# Designing a minibinder against a Bacteroidota ferritin

Target, ferritin from Bacteroidota: MLTKKIEDLCNRQIEREGYSSNLYLAMASWAETKGMSGIAEWLYAQAEEERAHMLKFFRYVNERNGTAIVPEFKKPPVKYKGIPELFDEVLKHEKFISASINEVLEAAIADKDYATVNWIQWFVDEQVEEESSAQMIIDKIKLAGEHGIYFLDRDIMNFRGE

Starting minibinder, 87 residues: NKEKILAKIEKKIAIILRKAKKTKNQARRNRLVVEAYTALLQAMEAGIGTAKDYKKILRRIEKAMNEMAEPDEDQLEVTKKMLKAYD

This is the structural model for those sequences.
């Protein structure tokens, strides 16, 4: 029942969500080298959630009589300039994913694929929370002054409230 | 009783910093410095110690990092800025 266009966009999203999982895992590994074990745990949890997002798309494509494809994944960066810049990259990446989700939604509307329009709303809501969470962390670093990254590392897992 | 708690925190930080100076692995060394800093922040949040006590502890952290072969430059810079704020 999926059009070729929507099937292709969903398979593209499988790649993008899977890459997101690998990106957050690479960021977690780097955070460990900085001694920031709390931030690393937050990033490990994000990597798990993004893998679940990839699988959610994967199952949906097969459910709609498309063919879900396991793609090649590019290697993420292995180093970052610092903790504040790492979270700037998280927000930038989440905005890219939000745009990708909106492209799937727009195509589903144009093709009158109302099942996909309804199904994708979960991701639309999820991306609002992902962007908001990333922005909140950035704001907390700025407001905490010289202690920002240490308070964040201690407390960041408490922010995983949704 | 707060003076006893502060003395325990200072001893904990001293032990952590001594261990950090002996640790060759950079990630583990950086984690130990973070642990020392976290113990200081917990004392500050609990109202244990004075600004003078915190400045003394920060100077010990800075000295320990300066004695390391490869201290994390971001951690050292933050420590210097915090010391300056107590001047």
């Amino acid at each position: 029942m999926l059009t070729k266009k929507i099937e292709d966009l969903c398979n593209r999203q499988i790649e993008r969500e899977g890459y997101s999982s690998n990106l957050y895992l690479a960021m977690a590994s780097w955070a460990e080298t900085k001694g920031m074990s709390g931030i690393a745990e937050w990033l490990y949890a994000q990597a798990e959630e993004e893998r679940a997002h990839m699988l959610k798309f994967f199952r949906y494509v097969n459910e709609r009589n498309g063919t879900a494809i396991v793609p090649e994944f590019k290697k993420p960066p292995v180093k970052y300039k610092g903790i504040p810049e790492l979270f700037d990259e998280v927000l930038k990446h989440e905005k890219f994913i939000s745009a990708s989700i909106n492209e799937v939604l727009e195509a589903a509307i144009a093709d009158k694929d109302y099942a996909t329009v309804n199904w994708i709303q979960w991701f639309v809501d999820e991306q609002v929370e992902e962007e908001s969470s990333a922005q909140m962390i950035i704001d907390k670093i700025k407001l905490a002054g010289e202690h920002g990254i240490y308070f964040l590392d201690r407390d960041i897992m408490n922010f995983r409230g949704e | 009783n707060k003076e006893k708690i502060l003395a325990k925190i200072e001893k904990k930080i001293a032990i952590i910093l001594r261990k950090a100076k002996k640790t060759k692995n950079q990630a583990r060394r950086n984690r130990l410095v973070v642990e020392a800093y976290t113990a200081l922040l917990q004392a500050m949040e609990a109202g244990i110690g004075t600004a003078k006590d915190y400045k003394k502890i920060l100077r010990r952290i800075e000295k320990a990092m300066n004695e390391m072969a490869e201290p994390d430059e971001d951690q050292l810079e933050v420590t210097k800025k915090m010391l300056k704020a107590y001047d």

The site on the ferritin comprised three mostly helical stretches: E32 to G38, K81 to P84, and much of E146 to R154. All structures and outcomes here were computed, with no measured affinity behind them. Each round made one swap in the baseline, the best binder so far.

Round 1. A27R put a long, positive side chain on binder helix 2. The starting design could not be placed reliably on the target, so A27 had no known partners. With A27R, the predicted association seemed to hold. The placement remained uncertain, and the swap was not kept.

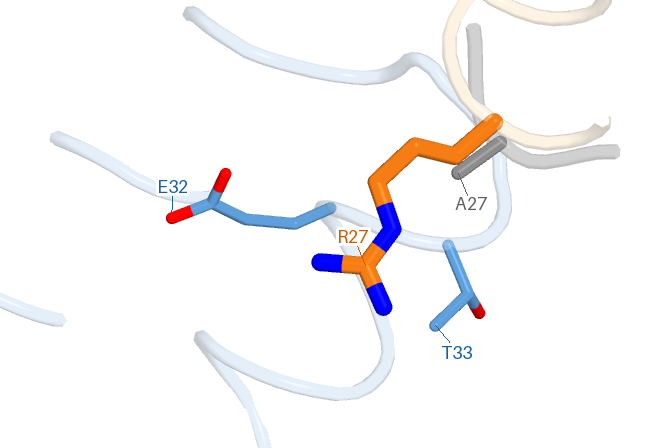
A27R near target E32 and T33, with the old side chain gray, the new one orange and target residues blue. Only one of the repeated predictions is pictured each time, with dashes for its possible hydrogen bonds; the discussion ignores those that don't recur across predictions.

Round 2. A27E gave the same alanine position a negative charge. Checked in silico, it looked like a downgrade. No dependable model of the complex was available to explain why glutamate fared worse than alanine.

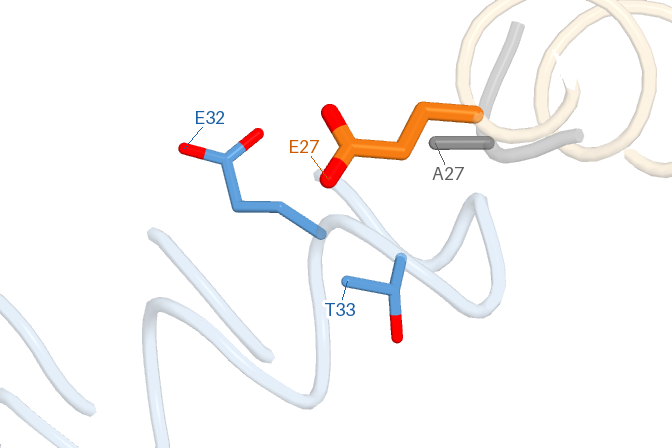
A27E beside target E32 and T33.

Round 3. V34A trimmed a helix 2 valine whose contacts were likewise undefined. The variant was predicted to rank below the baseline. Its binding geometry was unresolved, so a loss of useful nonpolar surface was only a possible explanation.

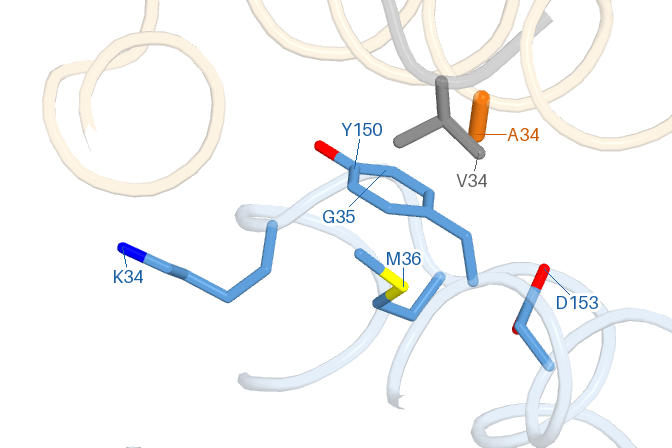
V34A with target K34, G35, M36, Y150 and D153.

Round 4. M44S replaced a helix 2 methionine, with no established partners, by a small polar residue. Modelled target engagement was comparable to the baseline. No clear binding mode emerged, and methionine stayed.

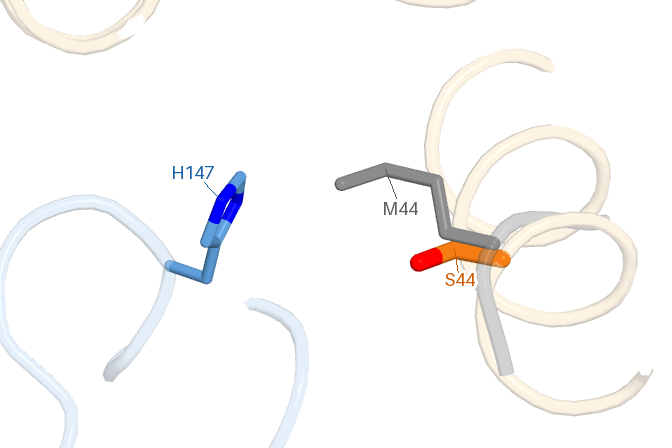
M44S near target H147.

Round 5. E45D shortened the neighbouring acidic side chain, also without assigned contacts, while preserving its charge. The calculation placed it level with the baseline. The complex was still too uncertain to interpret, and glutamate was retained.

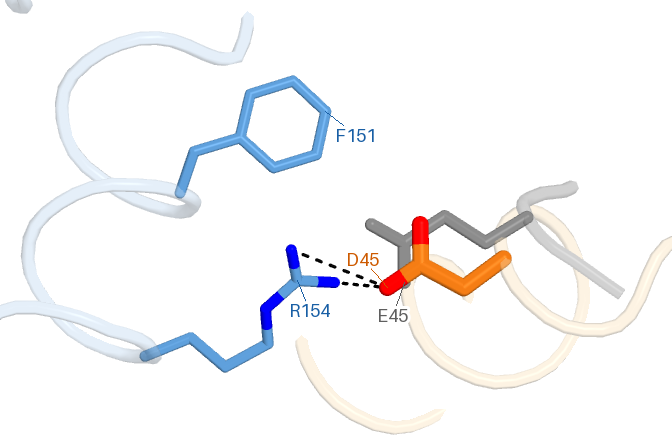
E45D with target F151 and R154.

Round 6. V34R exchanged the valine at binder position 34, its partners still unknown, for a long, charged residue. Introducing it decreased the predicted affinity. There were no trustworthy contacts to read, but the losses with both alanine and arginine suggested that valine's size or shape mattered.

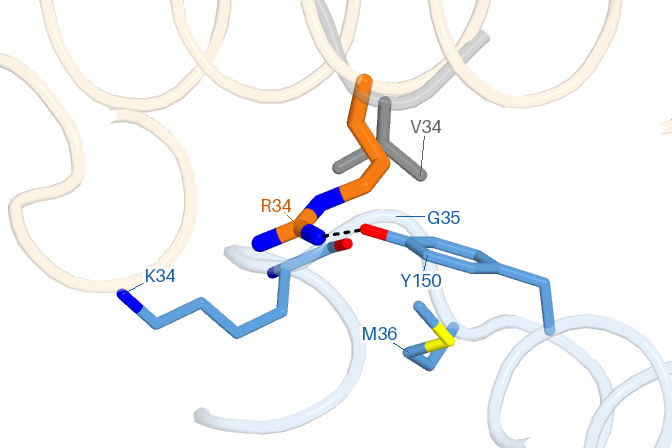
V34R near target K34, G35, M36 and Y150, with the old binder laid onto the new pose.

Round 7. I57L moved the branch point of a hydrophobic side chain on binder helix 3, for which no target contact was known. The computed association appeared unchanged. This conservative swap left the placement unsettled, and the starting design remained the baseline.

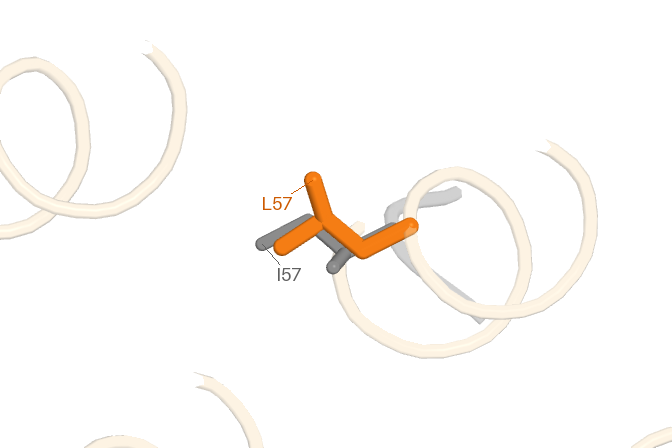
I57L, with no target residue close enough to draw.

Round 8. T38H replaced a helix 2 threonine, without defined contacts, by histidine. In silico, this looked like an upgrade. The binder now took a definite position, in which H38 hydrogen-bonded to target D153 and rested against target R154. Histidine reaches farther than threonine and offers both a flat face and polar nitrogens, which probably suited this charged pair. T38H was carried forward.

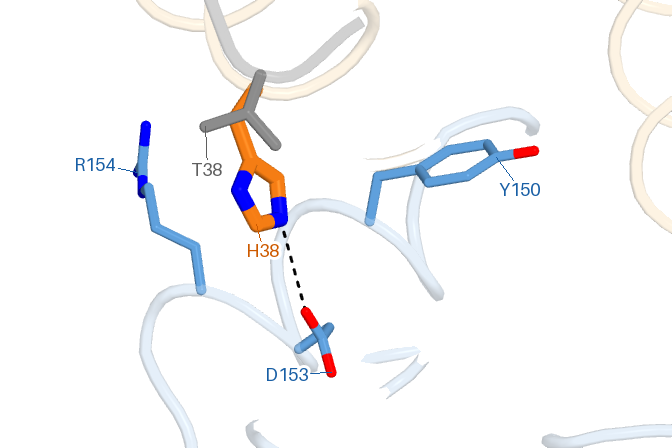
T38H with target Y150, D153 and R154.

Round 9. R31L removed a helix 2 arginine that lay against target G35 and S37, hydrogen-bonded to the G35 backbone and formed a salt bridge with target D153. The variant was predicted to rank alongside the baseline. Leucine kept only the packing against G35, while binder E45 came near the like-charged target D155. These contacts did not explain the tie, although exposed polar interactions often contribute little because water competes for them. Arginine stayed.

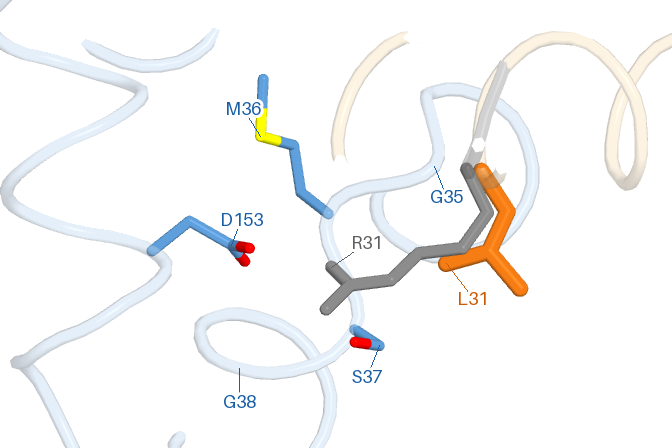
R31L with target G35, M36, S37, G38 and D153.

Round 10. V34K put lysine in place of the binder valine, now seen nestled against target G35, M36 and Y150. Modelled engagement fell far below the baseline. The binder lost its well-defined placement, plausibly because a long, charged chain fitted poorly in a close, largely nonpolar contact.

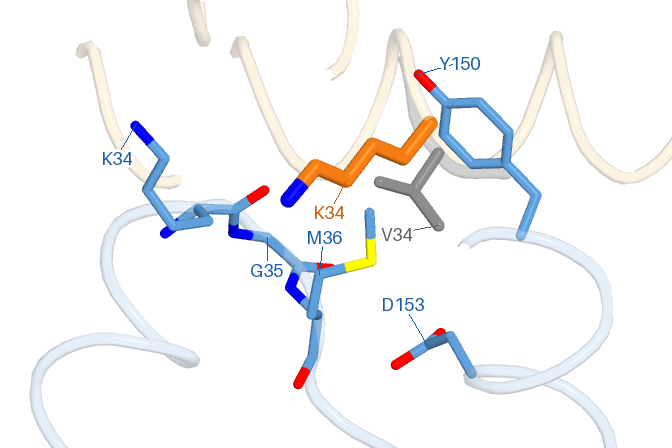
V34K laid onto the earlier design's pose, near target K34, G35, M36, Y150 and D153.

Round 11. A85V enlarged a helix 4 alanine that made no consistent contact with the target. The calculation put it level with the baseline. Valine only grazed target E146, probably too lightly to matter, and was not adopted.

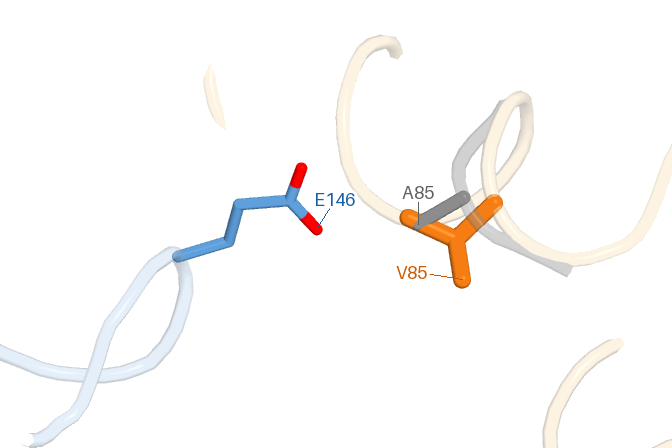
A85V beside target E146.

Round 12. V34P substituted proline for the binder valine that touched target G35, M36 and Y150. Introducing it lowered the expected affinity. The complex again became uncertain. Proline lacks the backbone hydrogen-bond donor that a helix uses, so it may have distorted helix 2 as well as spoiling the fit.

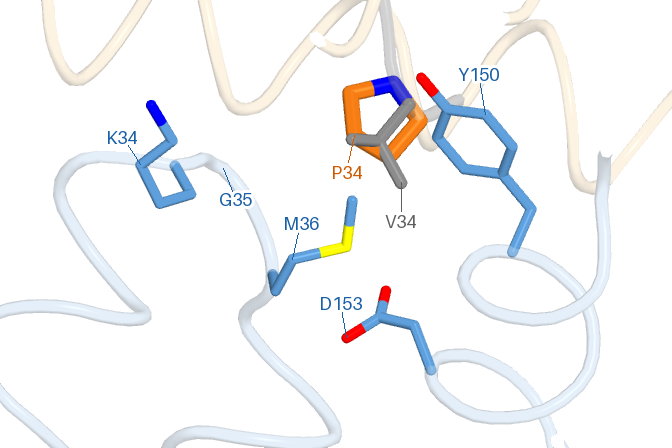
V34P with target K34, G35, M36, Y150 and D153.

Round 13. Y37H put a smaller ring on helix 2, where the binder's tyrosine leaned on target Y150. The variant was predicted to rank far above the baseline. H37 still touched Y150, and binder Q75, on helix 4, gained both a hydrogen bond and packing with that same residue. The smaller ring may have made room for both helices to close around the target tyrosine. Y37H joined T38H in the baseline.

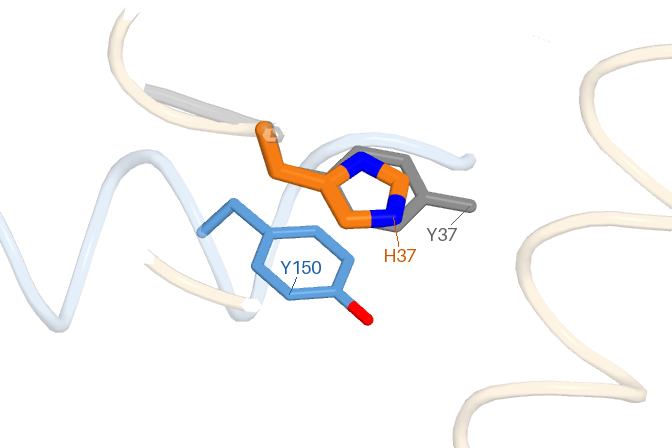
Y37H beside target Y150.

Round 14. M82E placed an acid on helix 4, where methionine lay across target E146, H147 and Y150. Computed engagement was reduced relative to the baseline. Glutamate kept those neighbours and added a hydrogen bond to H147. Elsewhere, binder R31 picked up contacts with target G35, S37 and D153, while binder Q75 lost its packing against Y150. The cost of partly burying a charge near the acidic E146 probably outweighed the added bonds, and methionine stayed.

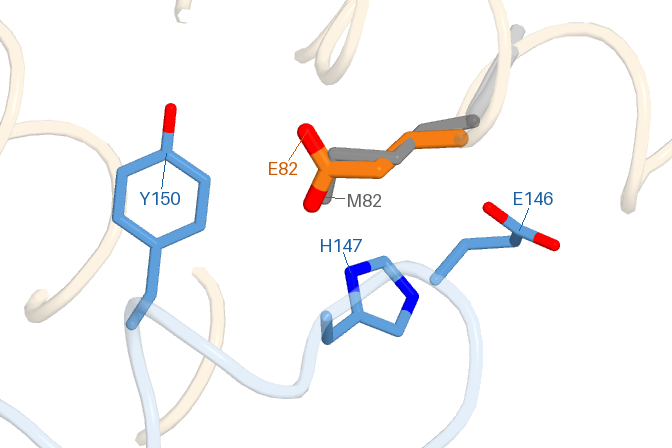
M82E with target E146, H147 and Y150.

Round 15. Q75I replaced the helix 4 glutamine that hydrogen-bonded to the target K34 backbone and to target Y150, against which it also rested. The prediction placed it far below the baseline. Isoleucine merely brushed those residues, although binder V78 gained packing against target I149 and Y150. An isoleucine side chain cannot form hydrogen bonds, and the extra nonpolar contact apparently did not make up for them.

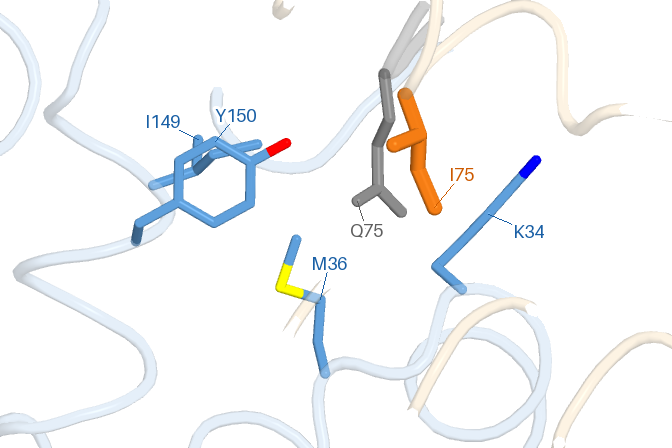
Q75I with target K34, M36, I149 and Y150.

Round 16. V34L kept binder position 34 hydrophobic but added a carbon where valine met target G35, M36 and Y150. Introducing it sharply decreased the predicted affinity. No reliable placement survived, so hydrophobicity alone was evidently insufficient. Taken with alanine, arginine, lysine and proline, this suggested a need for valine's compact, branched shape.

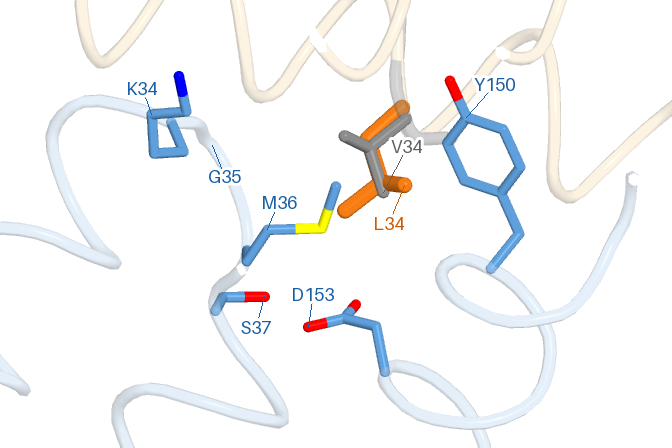
V34L with target K34, G35, M36, S37, Y150 and D153.

Round 17. D74Y put an aromatic ring on helix 4, replacing an aspartate that formed a salt bridge with target K34. With D74Y, the modelled association seemed to improve. Tyrosine settled against target G82, I83 and I149 and hydrogen-bonded to the I83 backbone. Binder R31 gained hydrogen bonds to target S37 and the G35 backbone, and binder Q26 took over from A27 against target T33. Binder Q75 lost its packing against target Y150. Covering a nonpolar patch while bonding to its backbone was probably worth more than the salt bridge, and D74Y was kept.

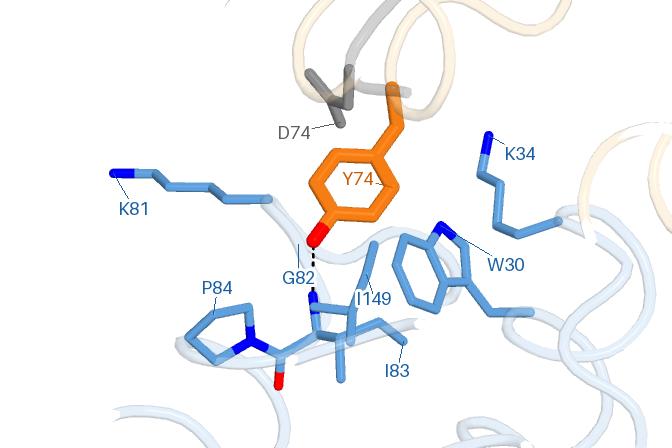
D74Y with target residues including K34, G82, I83 and I149.

The best design overall carried Y37H, T38H and D74Y. It was predicted to bind far better than the start, with a confidently modelled interface.

Final design: NKEKILAKIEKKIAIILRKAKKTKNQARRNRLVVEAHHALLQAMEAGIGTAKDYKKILRRIEKAMNEMAEPDEYQLEVTKKMLKAYD

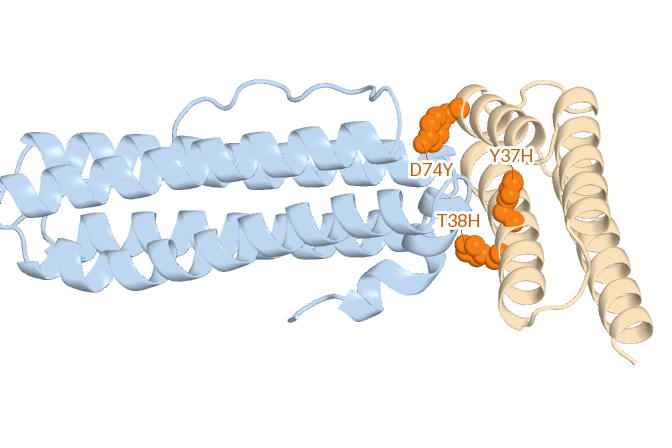
The final complex, with the target pale blue, the binder pale orange and the side chains that differ from the start as orange spheres.

The predictions favored a binder whose helices 2 and 4 gathered around target Y150. On helix 2, they favored histidine at position 37, packing against and hydrogen-bonding to Y150, and histidine at 38, reaching target D153, R154 and the Y150 backbone. Position 34 called for a compact valine against target G35, M36 and Y150.

On helix 4, they favored tyrosine at 74 over target I83 and I149, a hydrogen-bonding glutamine at 75, and an uncharged methionine at 82. Binder L41 and V78 added nonpolar packing around target Y150, although neither was varied. Binder positions 31, 44, 45, 57 and 85 each tolerated the one swap tried, but 44, 45 and 57 were tested only before the binder had a reliable placement.

The predictions disfavored an acid at binder position 27 or 82, isoleucine in place of the hydrogen-bonding Q75, and every replacement tried for V34, even one as chemically similar as leucine.